# Nanobody variants against a YokE-like PH domain-containing protein

The target was a YokE-like PH domain-containing protein from Bacillota.

Target sequence, possibly a single domain: MSLIAQHPYIKIERKVTSIEQYDIEHQRVIYLYTDKVVTQNRVFPMDDVMDFSFRKIADKGGILYLHTLKGVYTYTVKSSPEAFISAYRAYFK

Starting nanobody, numbered sequentially: QVQLVESGGGLVQPGGSLRLSCAASGFTFSTSLMTWVRQAPGKGPEWIAVIHGDGSTFRTDSTKGRFTISRDNAKNTLYLQMTSLKPEDTALYYCAKVLEGDDDGPKYYRGPGTQVTVSS

The predicted pose of the binder on its target:
């Protein structure tokens, strides 16, 4: 198996107390291999992966969507994942 | 408060057509990723199709061109056009808003569903 591409994403954990609320950002990476996609807590065999898409929400960031046979997984990204998506499509489409 | 109300289900003969509708309120529909999911008796949920706010779509191959997801952002309404219906399409059909997910898996807010029964 060979690593084709990777892209950073974040997980936001909201903390709420009686006097304030605030967010904690966890830094994570999605990896594209020849046979699988790997995230912090999941491994997606390539046979389950249908495509990726991106919805821009902020100046450079937004939501990366992973479309699988079992549903849609979402990843908050702070930079455009277009190079990651292009690598996927060049290799598998 | 997010509300999704499906309609348009019913009894239909094999080969028939139905158009399901989903009225949405309580959130910004035009920018939300929306989906249809179905659940047949005794089976797990089956993901059918998704549609982005700009109208781009992704769908499973299992319904191969027979089902078309669409949206009308001015009316806050999601649609599923079903054609060439088969008995195996009999299921409870849910409209759902895809929530921002994470590594724990996909998260949805869904409506109560509308029953589609394909039988002669």
């Amino acid at each position: 198996m060979s690593l084709i591409a990777q892209h950073p994403y974040i997980k936001i954990e909201r903390k709420v107390t009686s006097i304030e609320q605030y967010d904690i950002e966890h830094q994570r990476v999605i990896y594209l291999y020849t046979d699988k996609v790997v995230t912090q807590n999941r491994v997606f065999p390539m046979d389950d992966v249908m495509d990726f898409s991106f919805r821009k929400i902020a100046d450079k960031g937004g939501i990366l969507y992973l479309h699988t046979l079992k549903g849609v997984y979402t990843y908050t990204v702070k930079s455009s994942p277009e190079a990651f998506i292009s690598a996927y499509r060049a290799y598998f489409k | 408060q997010v509300q999704l109300v499906e309609s348009g289900g019913g009894l239909v003969q094999p080969g028939g057509s139905l158009r399901l509708s989903c009225a949405a309120s309580g959130f910004t529909f035009s920018t939300s990723l929306m989906t249809w999911v179905r659940q047949a008796p005794g089976k797990g949920p089956e993901w059918i199709a998704v549609i982005h706010g700009d109208g781009s779509t992704f769908r499973t191959d299992s319904t191969k061109g027979r089902f078309t997801i669409s949206r009308d952002n001015a009316k806050n309404t999601l649609y599923l056009q079903m054609t060439s219906l088969k008995p195996e399409d009999t299921a409870l059909y849910y409209c759902a808003k895809v929530l921002e997910g994470d590594d724990d898996g996909p998260k949805y807010y869904r409506g109560p569903g509308t029953q589609v029964t394909v039988s002669s």

All structures and binding outcomes described here were computed, not measured.

## The CDR3 tip

For the G101Q variant, predicted binding strength fell. The backbone of binder Gly101 had hydrogen-bonded to target Thr74, but with glutamine the complex could not be modelled reliably. The loop may need glycine's small size or flexibility here. The starting design remained the current lead.

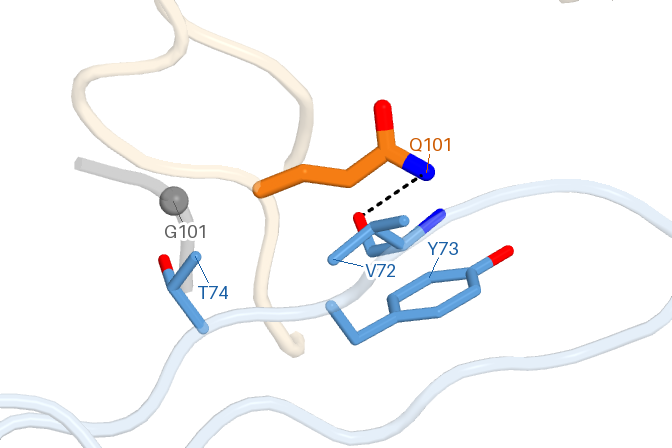
G101Q beside target Val72, Tyr73 and Thr74, with the old side chain in gray, the new in orange and target residues in blue. Dashes in these pictures mark polar contacts in a single prediction; the description keeps to bonds found in a majority of the models.

Following D102N, the nanobody was predicted to bind more strongly, and it became the current lead. Residue 102 exchanged a salt bridge with target Lys11 for a backbone hydrogen bond to target Thr74. Binder Asp103 lost contact with target Thr39 and Asn41, but new packing on target Ile63, Lys70 and Tyr75 may have outweighed these losses.

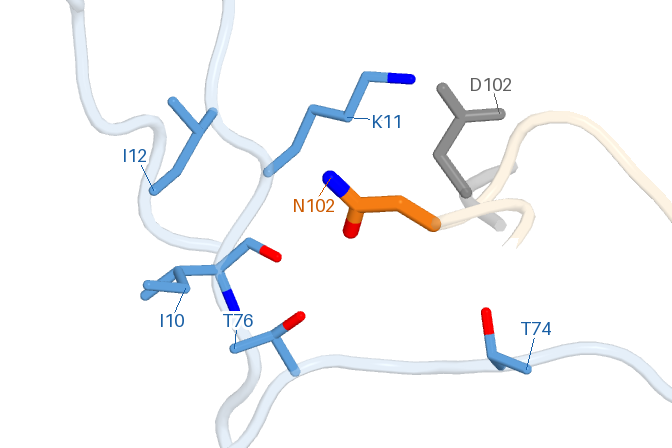
D102N near target Lys11, Thr74 and Thr76.

Between the current lead and the N102D/D103E variant, the better predicted binder was the variant, which was carried forward. Binder Asp102 recovered its salt bridge with target Lys11, Glu103 kept the links to target Tyr9, Arg28 and Tyr75, and binder Asp104 gained a hydrogen bond to target Asn41. Only D103E now distinguished this design from the start, suggesting that the longer acid suited that background.

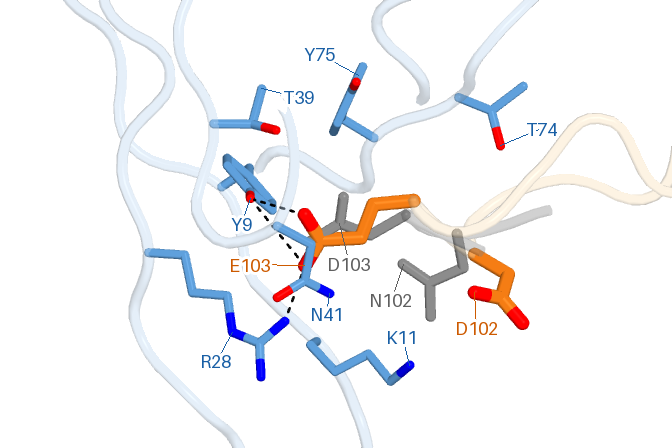
N102D/D103E among target Tyr9, Lys11, Arg28 and Tyr75.

## The strand face around target Tyr65, His67 and Val72

For the L33A/H52L/E103D variant, computed binding strength grew, making it the current lead. Binder Ala33 gave up most of leucine's packing on target Tyr65 and Val72. Binder Leu52 lost histidine's hydrogen bonds to target Ser53 and His67 but still lay against the Tyr65 and His67 rings. Because E103D restored the starting residue, the gain over the start belonged jointly to L33A and H52L, perhaps through a less crowded fit.

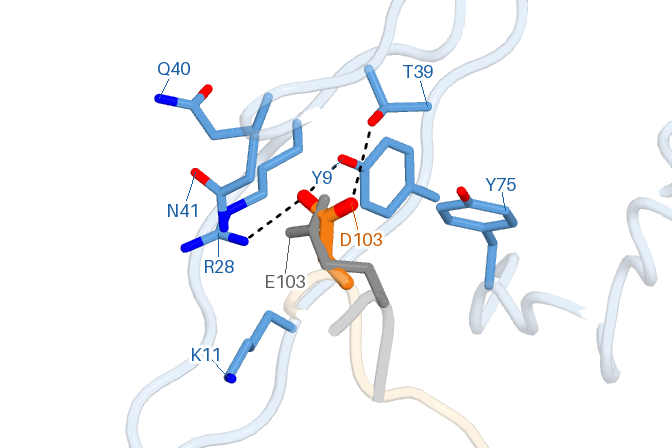
E103D with target Tyr9, Arg28 and Thr39.

Following V98I, the nanobody was predicted to bind far more weakly, and the change was dropped. Both side chains rested against target Val72. Binder Leu52 lost its packing on target His67, but contacts were gained elsewhere, so these shifts did not explain so large a decline.

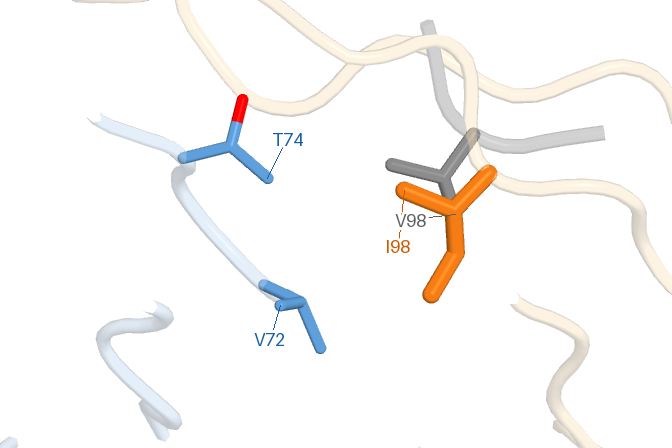
V98I beside target Val72 and Thr74.

Of the current lead and the T31Y/F58H/D102K variant, the lead was by far the better predicted binder. Binder Thr31 had grazed target Arg55, Phe58 had covered target Asp51 and His67, and binder Asp102 had paired with target Lys11. The variant gave no dependable complex. Repulsion between the new lysine and target Lys11 was plausible, but no single change could be blamed.

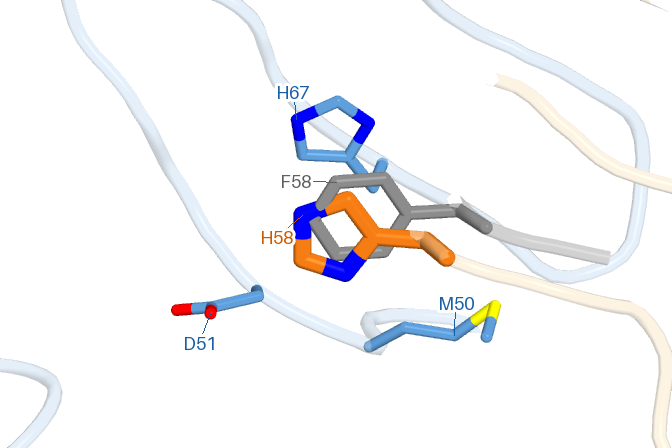
F58H near target Met50, Asp51 and His67.

For the A33I/L52I/V98H variant, expected binding strength shrank sharply, and the lead was retained. The nanobody could no longer be placed with confidence. The replaced residues had faced target Tyr65, His67 and Val72, where added bulk or altered branching may have fitted poorly, although the individual effects were not separated.

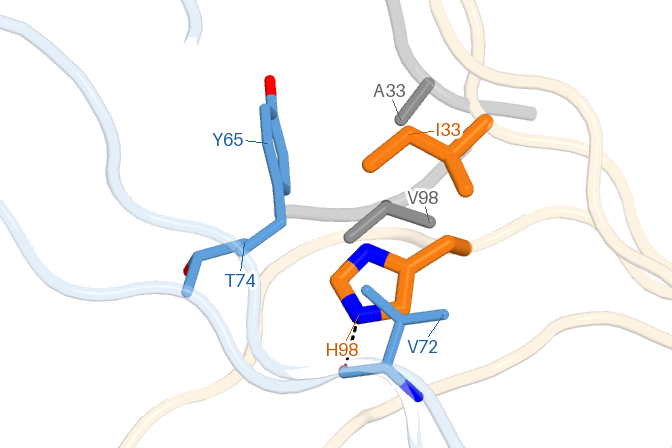
V98H and A33I with target Tyr65, Val72 and Thr74.

Following T31V, the nanobody was predicted to bind about as strongly as before. Threonine and the similarly shaped valine each only brushed target Arg55, so the hydroxyl apparently contributed little in this design. Threonine was kept.

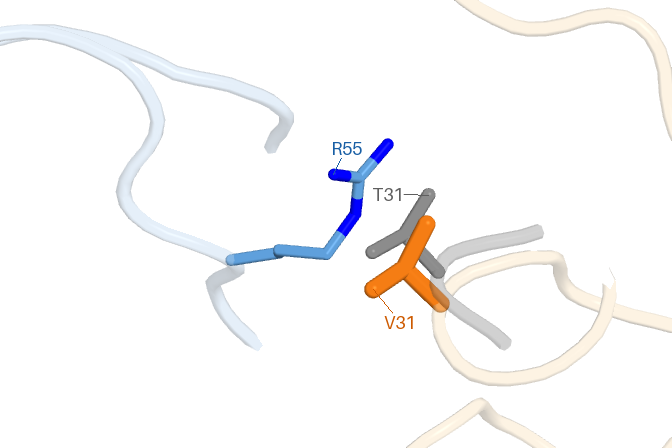
T31V beside target Arg55.

## CDR2 and the patch around target Asp51

Of the current lead and the F58Y variant, the stronger modelled binder was the variant, which became the lead. Binder Tyr58 preserved the ring's packing on target Asp51 and His67 and added a hydrogen bond to that aspartate. A tyrosine hydroxyl is a good donor to a carboxylate, which probably accounted for the gain.

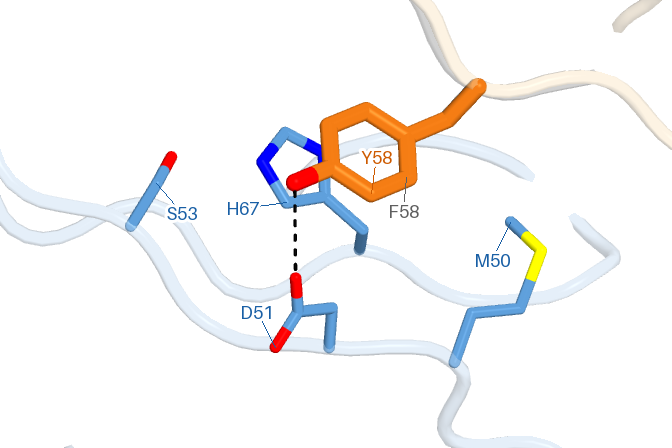
F58Y with target Met50, Asp51, Ser53 and His67.

For the V50Q variant, predicted binding strength dropped steeply, so valine stayed. Binder Val50 had made only glancing contact with target His67 and Val72, yet glutamine left no credible binding arrangement. A longer, polar side chain may have lacked room or hydrogen-bonding partners there.

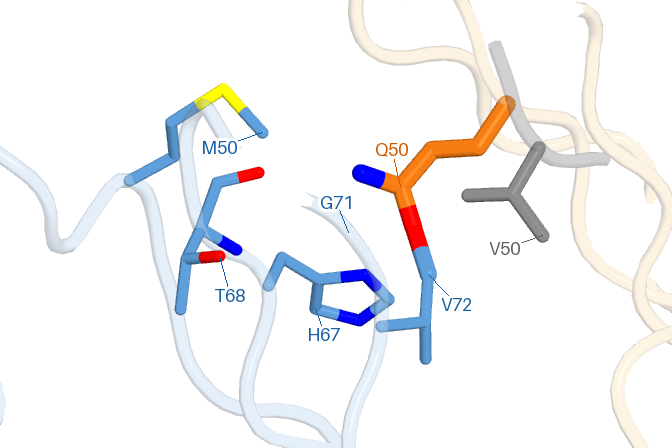
V50Q near target Met50, His67 and Val72.

Following Y58W/L99G, the nanobody was expected to bind more weakly, and neither change was kept. Binder Trp58 reached target Met50 but lost the hydrogen bond to target Asp51. Binder Gly99 gained a backbone hydrogen bond to target Thr74, while neighbouring Glu100 lost its contacts with target Tyr65 and Thr74. The missing hydroxyl, a looser loop or both could have been responsible.

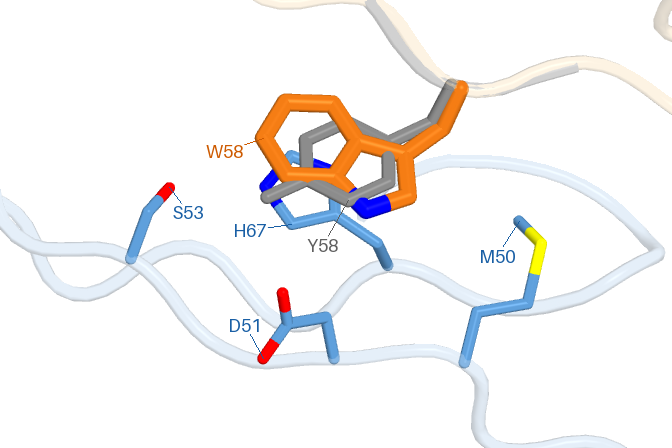
Y58W beside target Met50, Asp51 and His67.

## Along the CDR3 loop

Between the current lead and the P106L variant, the prediction favored the lead. Binder Pro106 had rested on target Tyr73, and leucine extended that packing to target Gly71 and Val72. However, binder Lys107 now lay close to target Lys11. Repulsion between these like charges, or loss of proline's rigidity, may have outweighed the added contact.

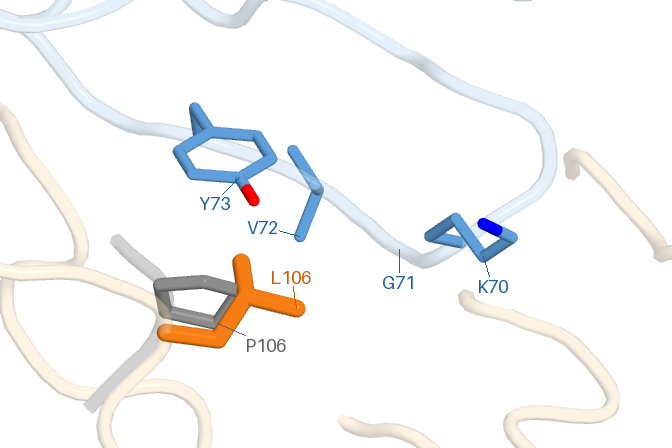
P106L with target Gly71, Val72 and Tyr73.

For the D103Q variant, computed binding strength was about unchanged, and the lead stood. Residue 103 lost its salt bridge with target Arg28 and its hydrogen bond to target Tyr9. Glutamine apparently compensated by packing against target Lys11 and Tyr75 and forming hydrogen bonds with target Ile10 and Arg42, so a negative charge did not seem essential.

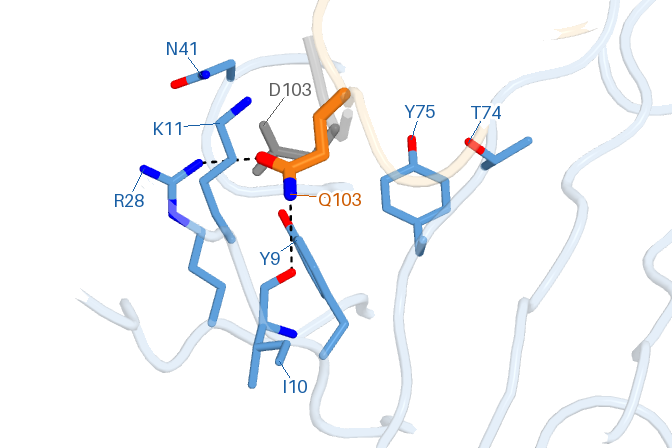
D103Q among target Tyr9, Ile10, Lys11, Arg28 and Tyr75.

Following D104W, modelled binding was weaker, and aspartate was retained. Residue 104 traded a backbone hydrogen bond to target Arg42 for packing on target Asn41. Farther away, binder Glu100 lost its links to target Arg55, Tyr65 and Thr74, while binder Thr31 and Ala33 gained contacts. The bulky, uncharged ring may have suited this polar patch less well.

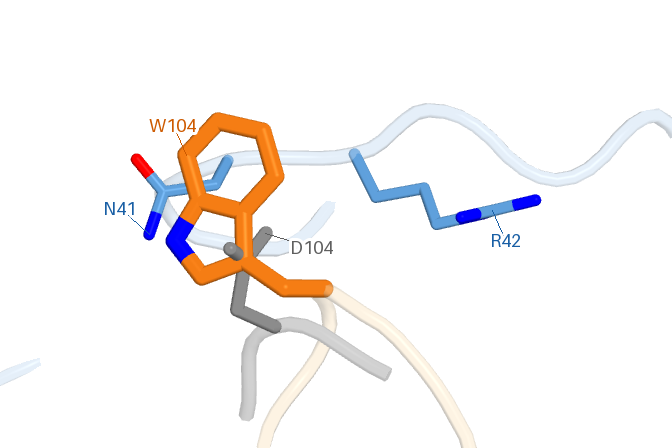
D104W beside target Asn41 and Arg42.

Of the current lead and the V98Y variant, the lead was predicted to be much the better binder. Binder Val98 had sat against target Val72, and no trustworthy complex emerged with tyrosine. Together with the isoleucine and histidine variants, this suggested little room for anything larger than valine.

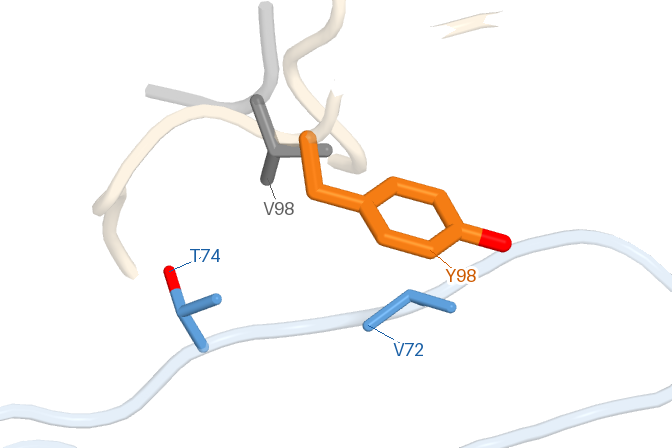
V98Y near target Val72 and Thr74.

For the E100P variant, predicted binding strength rose, and the change was adopted. Binder Glu100 had formed a salt bridge with target Arg55 and a hydrogen bond to target Tyr65, whereas proline merely skimmed target Ile63 and Thr74. Binder Asp102 also lost its salt bridge with target Lys11. In return, binder Thr31 hydrogen-bonded to target Arg55, and binder Ala33 settled against target Tyr65. Those same gains had accompanied D104W, so they were unlikely to be the whole explanation; proline may also have stiffened the loop in a useful shape.

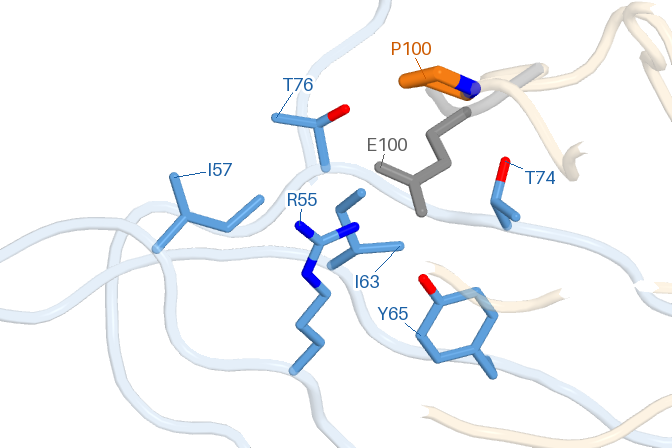
E100P with target Arg55, Ile63, Tyr65 and Thr74.

## The interface as a whole

The best design overall carried L33A/H52L/F58Y/E100P. It was predicted to bind far better than the starting nanobody, and its interface was modelled with confidence.

Final sequence: QVQLVESGGGLVQPGGSLRLSCAASGFTFSTSAMTWVRQAPGKGPEWIAVILGDGSTYRTDSTKGRFTISRDNAKNTLYLQMTSLKPEDTALYYCAKVLPGDDDGPKYYRGPGTQVTVSS

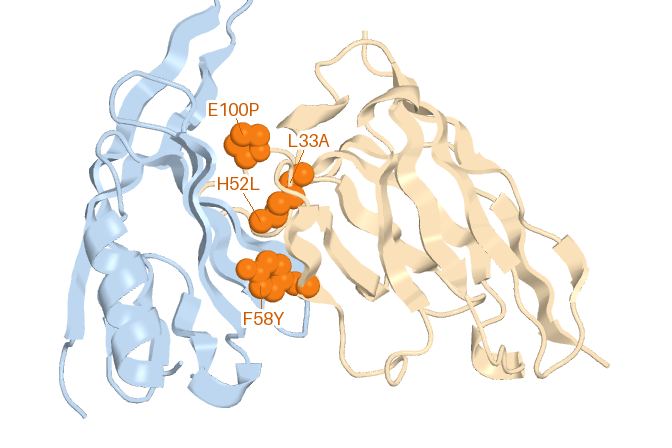
The final complex, with the target in pale blue, the binder in pale orange and side chains that differ from the start as orange spheres.

On the target's strand face, the predictions favored modestly sized nonpolar binder residues: Ala33 and Leu52 as a pair over target Tyr65 and His67, and valines at binder positions 50 and 98. At position 58 they favored tyrosine, which both packed against target Asp51 and hydrogen-bonded to it. Framework Trp47, which was never varied, covered target Met50 and Leu69 to Gly71.

In CDR3, the predictions favored prolines at 100 and 106, glycine at 101 for backbone contact with target Thr74, and acidic or amide side chains across 102 to 104, near target Tyr9, Lys11 and Arg28. Individual salt bridges there were dispensable. The changes to avoid, by these predictions, were larger residues at binder positions 50, 98 and 101, a bulky ring at 104, leucine at 106, and probably any positive charge brought close to target Lys11.